# Designing a minibinder against a transposase domain

The target is the transposase putative helix-turn-helix domain-containing protein, possibly just one domain of it.

Target sequence: MLRTYKFRLYPKPEQQERIDFTLERCRLLYNRLLDERIHAYRTEAKTLSYYEQKKTLPARKKAIPPLKEIYSQVLQHVVERVDKAYKAFYRRVQNGEKSGFPRFKEKNRYRSFTYPQSGFAVEGNI

Starting binder sequence: QYYLRVLVKKGDYEALARAAEIFASQFGYRVTIVSFDPNGEPTVTIENSDGEPSDFEITDSSESDLEAFFQ

Co-folded model of the target and the binder:
């Protein structure tokens, strides 16, 4: 039914820089969105939703010009990743399990971004 | 190491070409699609700016591939 086509890339420095730029902006956004969820939970016992955080993307692009370089579908997918991680955390808490918050992403731990409407993802493995 | 993953319906080469071309325009690559056999898989090549081709893999989608795509 569905098929995955996987291509190994051999980027020149400028191509690598564009991929790494996208990875880094997505990582920073992920961490910021996660921090906001943790803060809301700790201070107000509130769970921010996917929709609430997605709605903030236009304002974030105005405030952080480098985010304008990245397609909206990519940034929306970052919100979705945070939402999935936080739902998994919340499920563990509801089940009475010992659970830390989802981890922030260091540079070596954020290695891909997705163009979901275009049907592809890019992986960096350095 | 860097990789591109494209997820499309089996045999939807138009969707594959569209995805690859969007990637190429965004990141400065060139896409070539060549069909060797009416009954066989097409060859898809993604080249950097110097014309160096990608290594190429075809896999059926699995739950792990879908999870990676949504990570």
């Amino acid at each position: 039914m569905l098929r995955t086509y996987k291509f190994r890339l051999y980027p020149k420095p400028e191509q690598q820089e564009r991929i790494d730029f996208t990875l880094e902006r997505c990582r920073l956004l992920y961490n910021r969105l996660l921090d906001e969820r943790i803060h809301a939970y700790r201070t107000e016992a509130k769970t921010l939703s996917y929709y609430e955080q997605k709605k903030t993307l236009p304002a974030r692009k105005k405030a952080i010009p480098p985010l304008k370089e990245i397609y909206s579908q990519v940034l929306q997918h970052v919100v979705e990743r945070v939402d999935k991680a936080y739902k998994a955390f919340y499920r563990r808490v509801q089940n009475g399990e010992k659970s830390g918050f989802p981890r922030f992403k260091e540079k070596n731990r954020y290695r891909s971004f997705t163009y979901p409407q275009s049907g592809f993802a890019v992986e960096g493995n350095i | 190491q860097y990789y591109l993953r494209v997820l499309v319906k089996k045999g939807d080469y138009e969707a594959l070409a569209r995805a690859a071309e969007i990637f190429a325009s965004q990141f400065g690559y060139r896409v070539t699609i060549v069909s060797f056999d009416p009954n066989g898989e097409p060859t898809v090549t993604i080249e950097n700016s110097d014309g160096e081709p990608s290594d190429f893999e075809i896999t059926d989608s699995s739950e792990s591939d879908l999870e990676a795509f949504f990570q």

All structures and binding outcomes here are a model's in silico predictions, not measurements.

## The paired strands and the helix

Q: How does the starting binder respond to R5Q and V8E in strand 1, together with Q26T in the helix?

A: This mutant scores far below the start, which remains the baseline. Originally, R5 forms a salt bridge with target E123, V8 rests against target Y5, and Q26 hydrogen-bonds to target Y71 and Y115. The mutant cannot be placed reliably, so disruption of these contacts is only a plausible explanation.

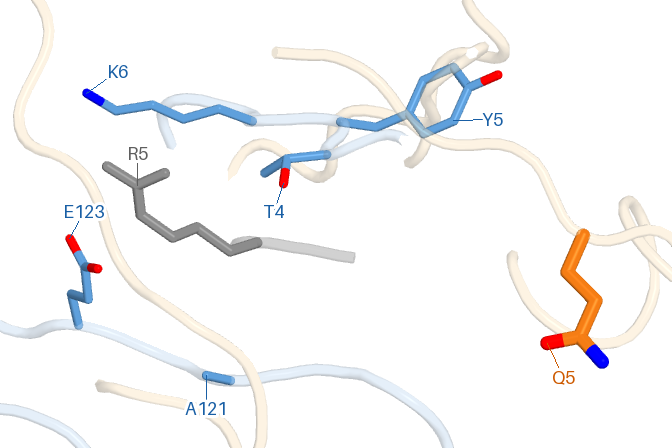
R5Q, overlaid on the earlier pose, with the old side chain gray, the new one orange, and target residues including K6 and E123 blue. In every panel, a dashed line is a polar contact in that particular model; the text goes by what most predictions agree on, which may be fewer bonds.

Q: What happens with L7Q in strand 1, plus D55E and F56L in strand 4?

A: Predicted binding is improved, and this mutant becomes the baseline. Q7 keeps its contact with target L2 and adds a hydrogen bond to target T4. E55 still hydrogen-bonds to target Y10, and the smaller L56 still meets target Y5 and F7. Some contacts disappear elsewhere, and the source of the gain is unclear.

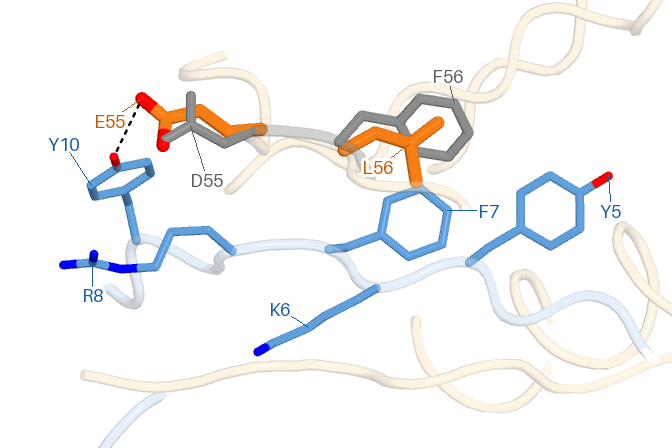
D55E and F56L beside target Y5, F7, R8 and Y10.

Q: What does Q1G do at the binder's N-terminus?

A: It is predicted to be harmful. Q1 lies against target R8 and I126, whereas glycine makes backbone hydrogen bonds with target N125 and I126. These may not compensate for the missing side chain and glycine's greater flexibility.

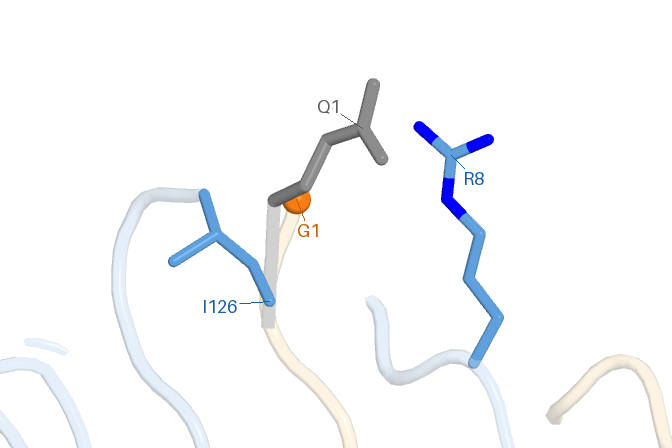
Q1G near target R8 and I126.

Q: How does Q26E fare in the helix?

A: Predicted binding is essentially unchanged, and the baseline keeps Q26. Glutamine touches and hydrogen-bonds to both target Y71 and Y115, while the similarly shaped glutamate engages only Y115. The link to target Y71 therefore seems dispensable here.

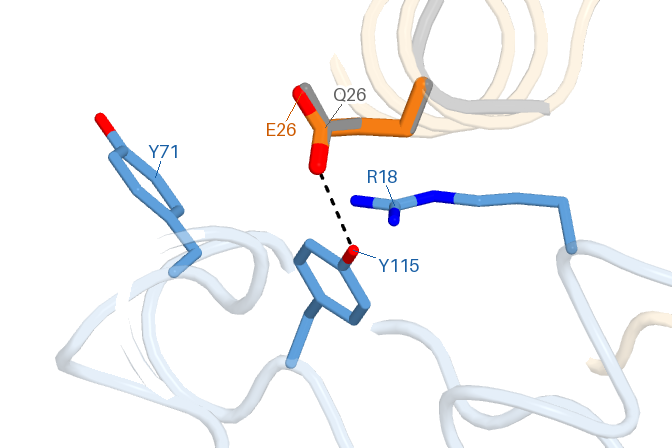
Q26E among target R18, Y71 and Y115.

Q: What if Q7L restores the original leucine in strand 1?

A: The mutant scores level with the baseline and is not adopted. Leucine trades the hydrogen bond to target T4 for packing against it, and keeps the backbone bond to target G119. This suggests that L7Q contributes little to the earlier gain.

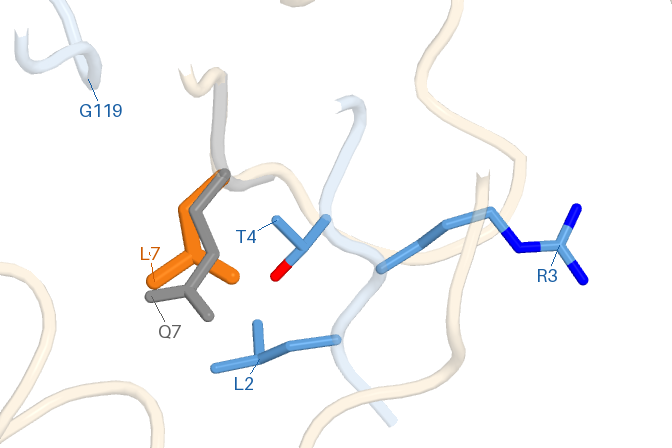
Q7L beside target L2, T4 and G119.

Q: What comes of V6I in strand 1, A19T in the helix and G28D just after it?

A: The combination is predicted to be harmless, with no clear gain, so the baseline stands. I6 adds contact with target F7. Where A19 only grazes the target, T19 hydrogen-bonds to its S118 backbone and leans on its F120. D28 preserves glycine's backbone bond to target Q15. Additional contacts do not necessarily make a better design.

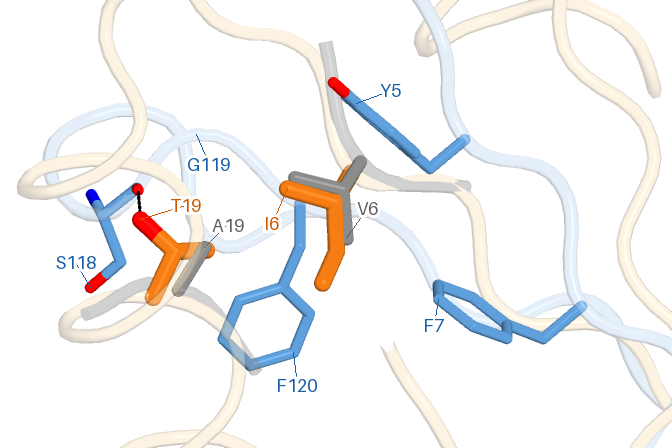
V6I and A19T with target F7, S118 and F120.

## Strand 1 and the C-terminal tail

Q: How does the binder take V6Q and Q7H in strand 1, with F70Q in the tail?

A: Predicted binding is greatly reduced, and no dependable pose emerges. In the baseline, V6 and Q7 pair through their backbones with target Y5 and G119, respectively, while F70 lies against target Y30, R81, K105 and Y110. Losing a strand-favoring valine or the tail's aromatic ring could matter, but neither effect can be separated from that of Q7H.

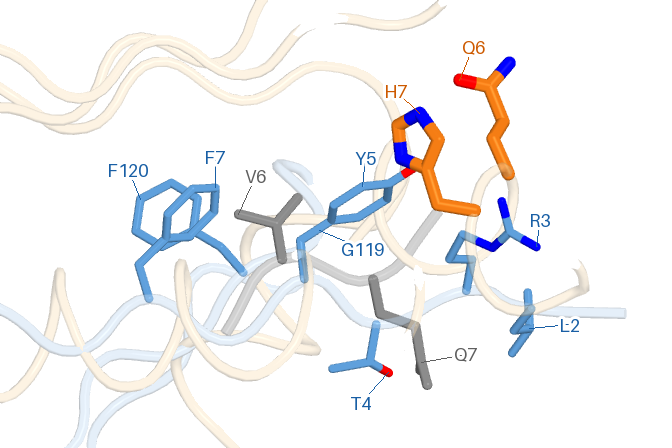
V6Q and Q7H, overlaid on the earlier pose, near target T4, Y5 and G119.

Q: What is the effect of S62W, E67Q and Q71D, all in the tail?

A: The mutant underperforms the baseline in silico. W62 reaches target A121, where serine had little contact with anything on the target, and D71 swaps a backbone bond to target K105 for a salt bridge with target R109. Neutral Q67, however, gives up a salt bridge to target R81 and hydrogen bonds to target H77 and T114. Those losses may outweigh the gains.

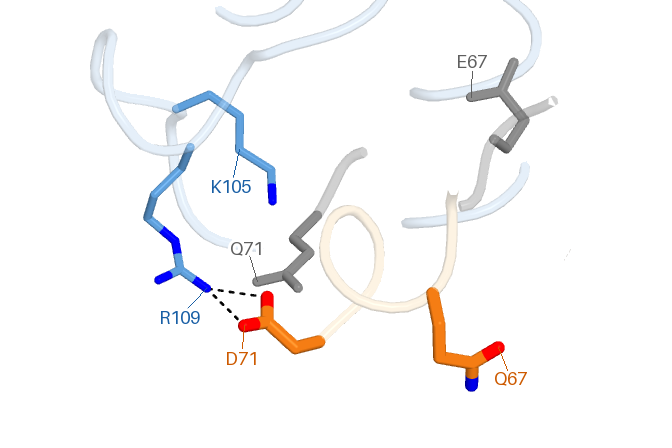
E67Q and Q71D near target K105 and R109, with the old binder overlaid on the new pose.

Q: What about Q7F, combined with the loop replacements E41S and D50Q?

A: Together they are predicted to destabilize the complex. F7 lies against target T4, F120 and A121 but lacks glutamine's side-chain hydrogen bond. S41 loses a salt bridge to target R3 and a hydrogen bond to target Y5, and Q50 touches target K12 without pairing charges. Removing acidic partners from basic target residues is a plausible cost.

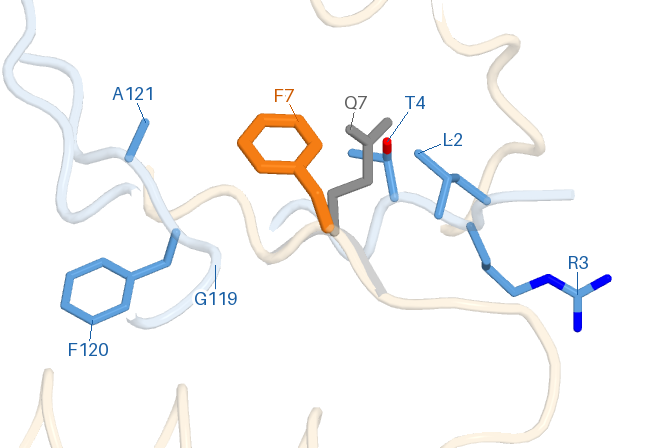
Q7F beside target T4, F120 and A121.

Q: How does Q7K compare with the baseline?

A: It scores about the same and is not carried forward. Lysine drops the hydrogen bond to target T4 but retains the contact with target L2 and the backbone bond to target G119. Glutamine, leucine and lysine all share these features, which may explain their interchangeability.

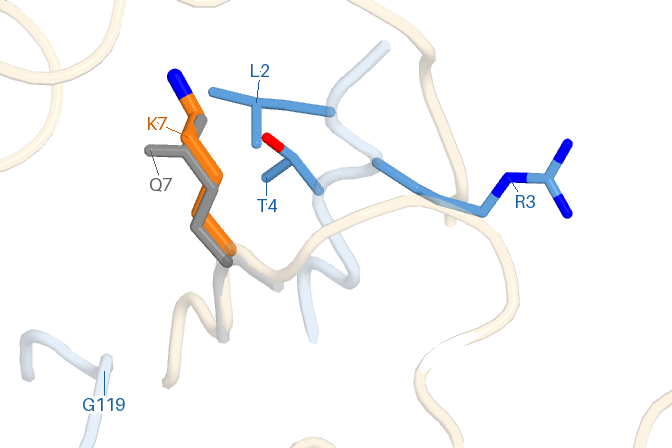
Q7K next to target L2, T4 and G119.

Q: What follows from V44I in strand 3, E55D in strand 4 and L66F in the tail?

A: Predicted binding is about unchanged, so the baseline stays. I44 meets target F7 as valine does, and either acid at position 55 hydrogen-bonds to target Y10. F66 keeps only target F120 from leucine's broader footprint. With reversions at both 7 and 55 tolerated, F56L becomes the likeliest source of the earlier gain, although no mutant isolates it.

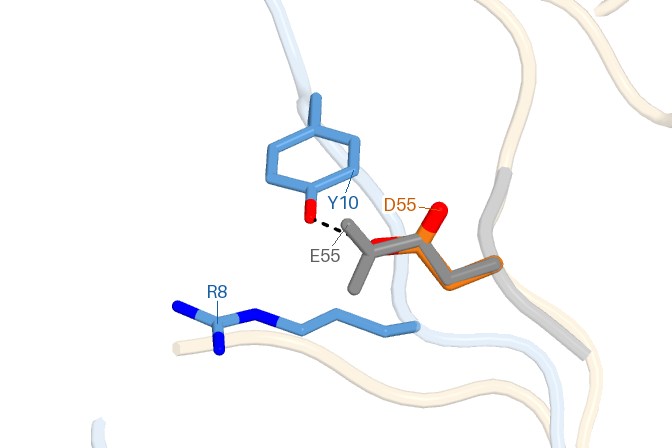
E55D alongside target R8 and Y10.

## Charge pairs and the nonpolar face

Q: What does R5K do in the middle of strand 1?

A: It reduces predicted binding. Like arginine, lysine touches target K6, forms a salt bridge with target E123 and pairs with the backbone of target A121. The contacts do not explain the drop, though arginine's broad, flat guanidinium group may fit this site better.

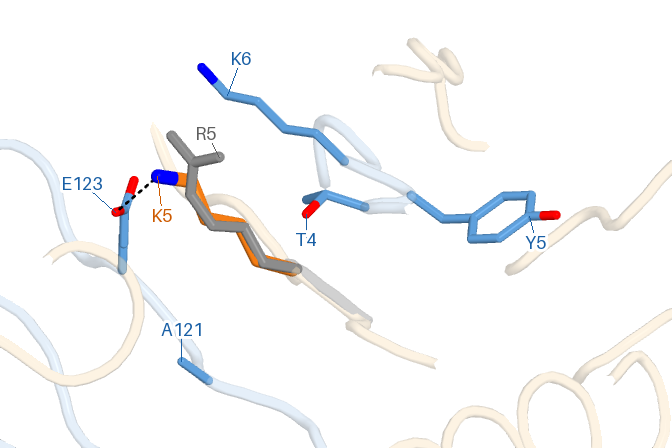
R5K among target K6, A121 and E123.

Q: How do F27Y in the helix, E41L in a loop and D60S in strand 4 fare together?

A: The mutant scores below the baseline. Y27 keeps the ring's contacts with target R18, I19, F113 and Y115, adding a hydrogen bond to the last. Meanwhile, L41 and S60 each forfeit a salt bridge to target R3. As in the E41S mutant, leaving that arginine short of acidic partners may hurt, though the new hydroxyl could also carry a cost.

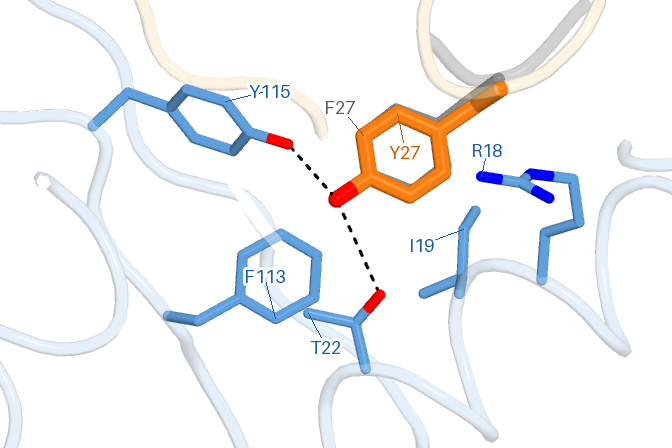
F27Y surrounded by target R18, I19, F113 and Y115.

Q: What is the result of Y29F, in the loop after the helix?

A: It outperforms the baseline in silico and takes its place. The ring still meets target L9, P11 and Q15, and now reaches target I19 too. Binder I46 also gains contact with target L9, and binder N48 with target Y10. Removing the hydroxyl probably lets the ring settle into this largely nonpolar patch without stripping water from a polar group.

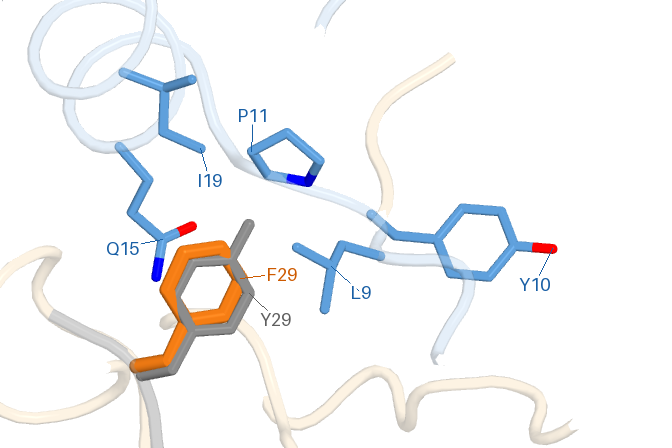
Y29F against target L9, P11, Q15 and I19.

Q: What happens when the loops receive N48F and S54E, and the tail F70Y?

A: This mutant scores far below the new baseline. F48 touches target L9 and Y10 but cannot make asparagine's hydrogen bond to the Y10 backbone. E54 only brushes target F7, where serine sits against it, and Y70 meets target H77, whereas F70 merely skims target R81. Binder E41 and I46 also lose contacts, suggesting that the bulkier residues disturb the wider fit.

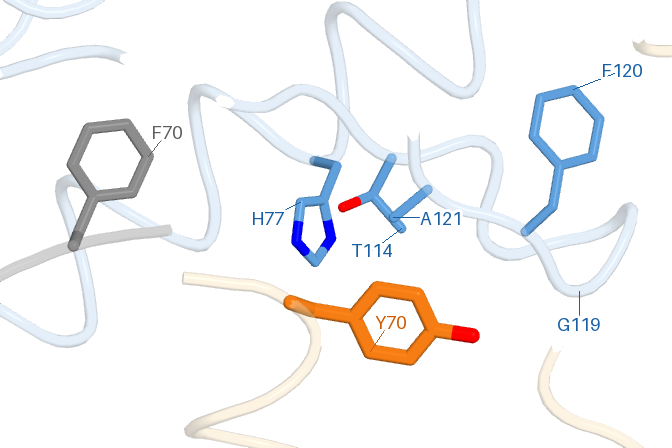
F70Y with target H77, T114 and F120, the old binder overlaid on the new pose.

## Side chains along the strands and tail

Q: How does the baseline respond to L4Y and R5W in strand 1, with E67D in the tail?

A: The set is predicted to be harmful. Y4 keeps leucine's contacts with target F7, L9 and F120 but brings a hydroxyl into nonpolar surroundings. W5 replaces the salt bridge to target E123 with a hydrogen bond. D67 pairs with target R81 instead of K84, and binder D50 loses its bridge to target K12. The result fits a preference for R5 without proving it.

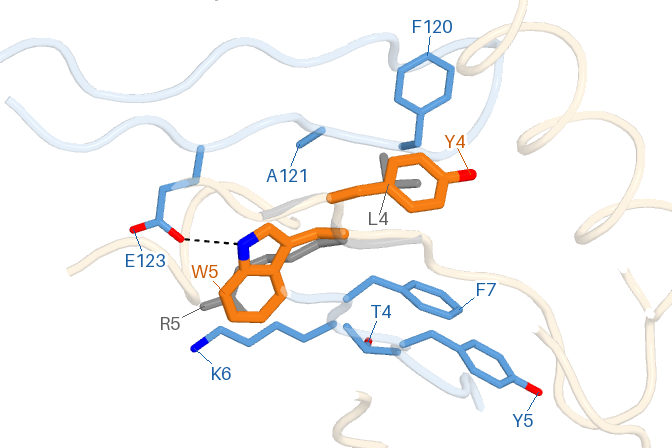
R5W and L4Y near target K6, F7, F120 and E123.

Q: What about Y3R in strand 1, plus T59Q and S61V in strand 4?

A: Predicted binding is reduced. Binder R3 gains a salt bridge with target E123 but loses tyrosine's packing against target K6 and R8. Q59 adds a hydrogen bond to target K6, and V61 adds packing against target L2. An aromatic ring may suit those long basic target side chains better than another positive charge does, though Y3R is not tested alone.

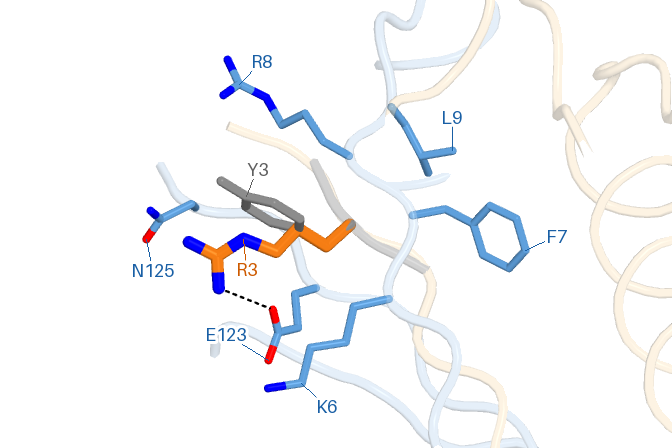
Y3R beside target K6, R8 and E123.

Q: What does F69M do in the tail?

A: It is predicted to be harmless but no real help, and F69 stays. Phenylalanine rests on target R81, while methionine lies against target E123. Changing partners so easily suggests that this part of the tail has no single preferred seat.

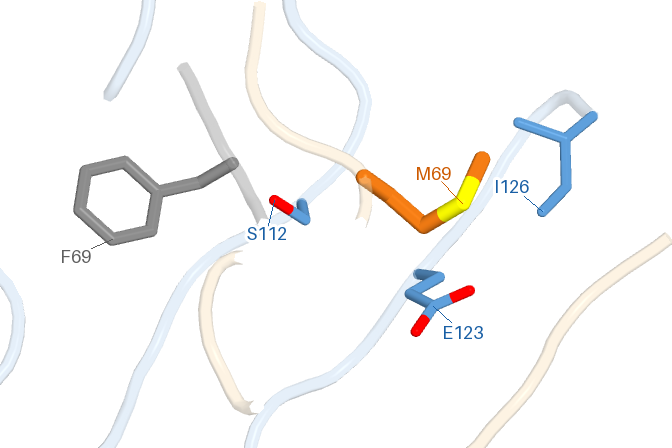
F69M near target S112, E123 and I126, with the old binder overlaid on the new pose.

Q: What comes of V8W in strand 1, Q26V in the helix and E67Y in the tail?

A: They are predicted to destabilize the complex severely. W8 adds packing against target R3 and Y5, but binder I58 and E41 lose theirs on the same residues, perhaps through crowding. V26 cannot hydrogen-bond to target Y71 or Y115, and Y67 loses the salt bridge to target K84. Any of these could contribute.

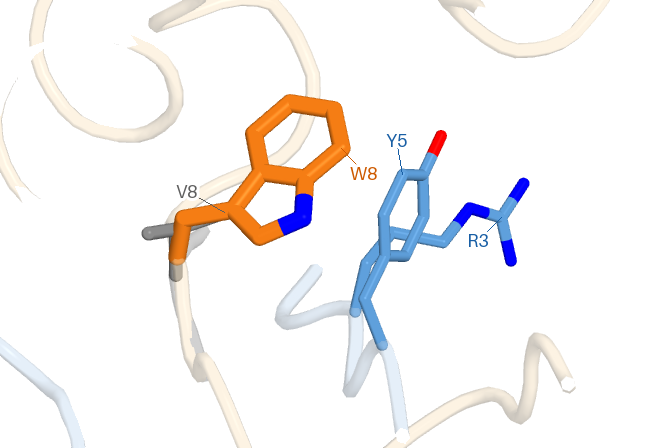
V8W against target R3 and Y5.

## The whole interface

The best design carries L7Q, Y29F, D55E and F56L. It scores far above the start, and its interface is predicted with confidence.

Final binder sequence: QYYLRVQVKKGDYEALARAAEIFASQFGFRVTIVSFDPNGEPTVTIENSDGEPSELEITDSSESDLEAFFQ

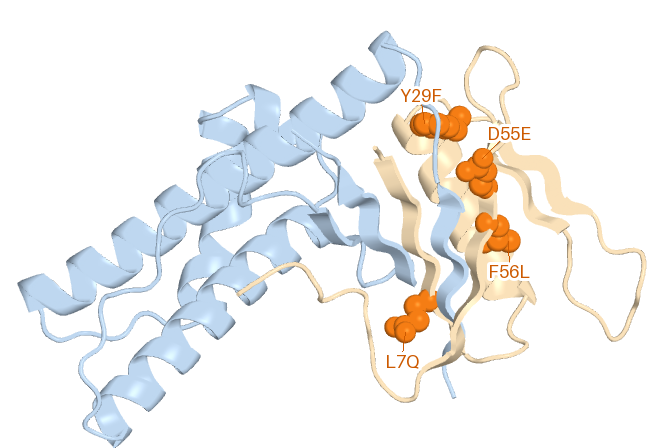
The final complex, with the target pale blue, the binder pale orange and side chains that differ from the start as orange spheres.

The predictions favor a binder whose strands 1 and 4 pair with the backbone of the target's N-terminal strand, with strand 1 also running along target G119 to N125. Nonpolar binder residues L4, F23, F27, F29, I46 and L56 cover the surface around target F7, L9, I19 and F120. Phenylalanine at 29 is the one gain traced to a single replacement.

Around that core, single replacements favor arginine over lysine at binder position 5 and glutamine over glycine at 1. Combined mutants more tentatively support an aromatic ring at 3, hydrogen-bonding side chains at 26 and 48, acids at 41 and 60 for target R3, and an acid at 50 for target K12. Binder positions 7 and 69 allow some variety. The predictions argue against removing those acids, and suggest caution with bulky rings at 8 or 48 and hydroxyls in the nonpolar core.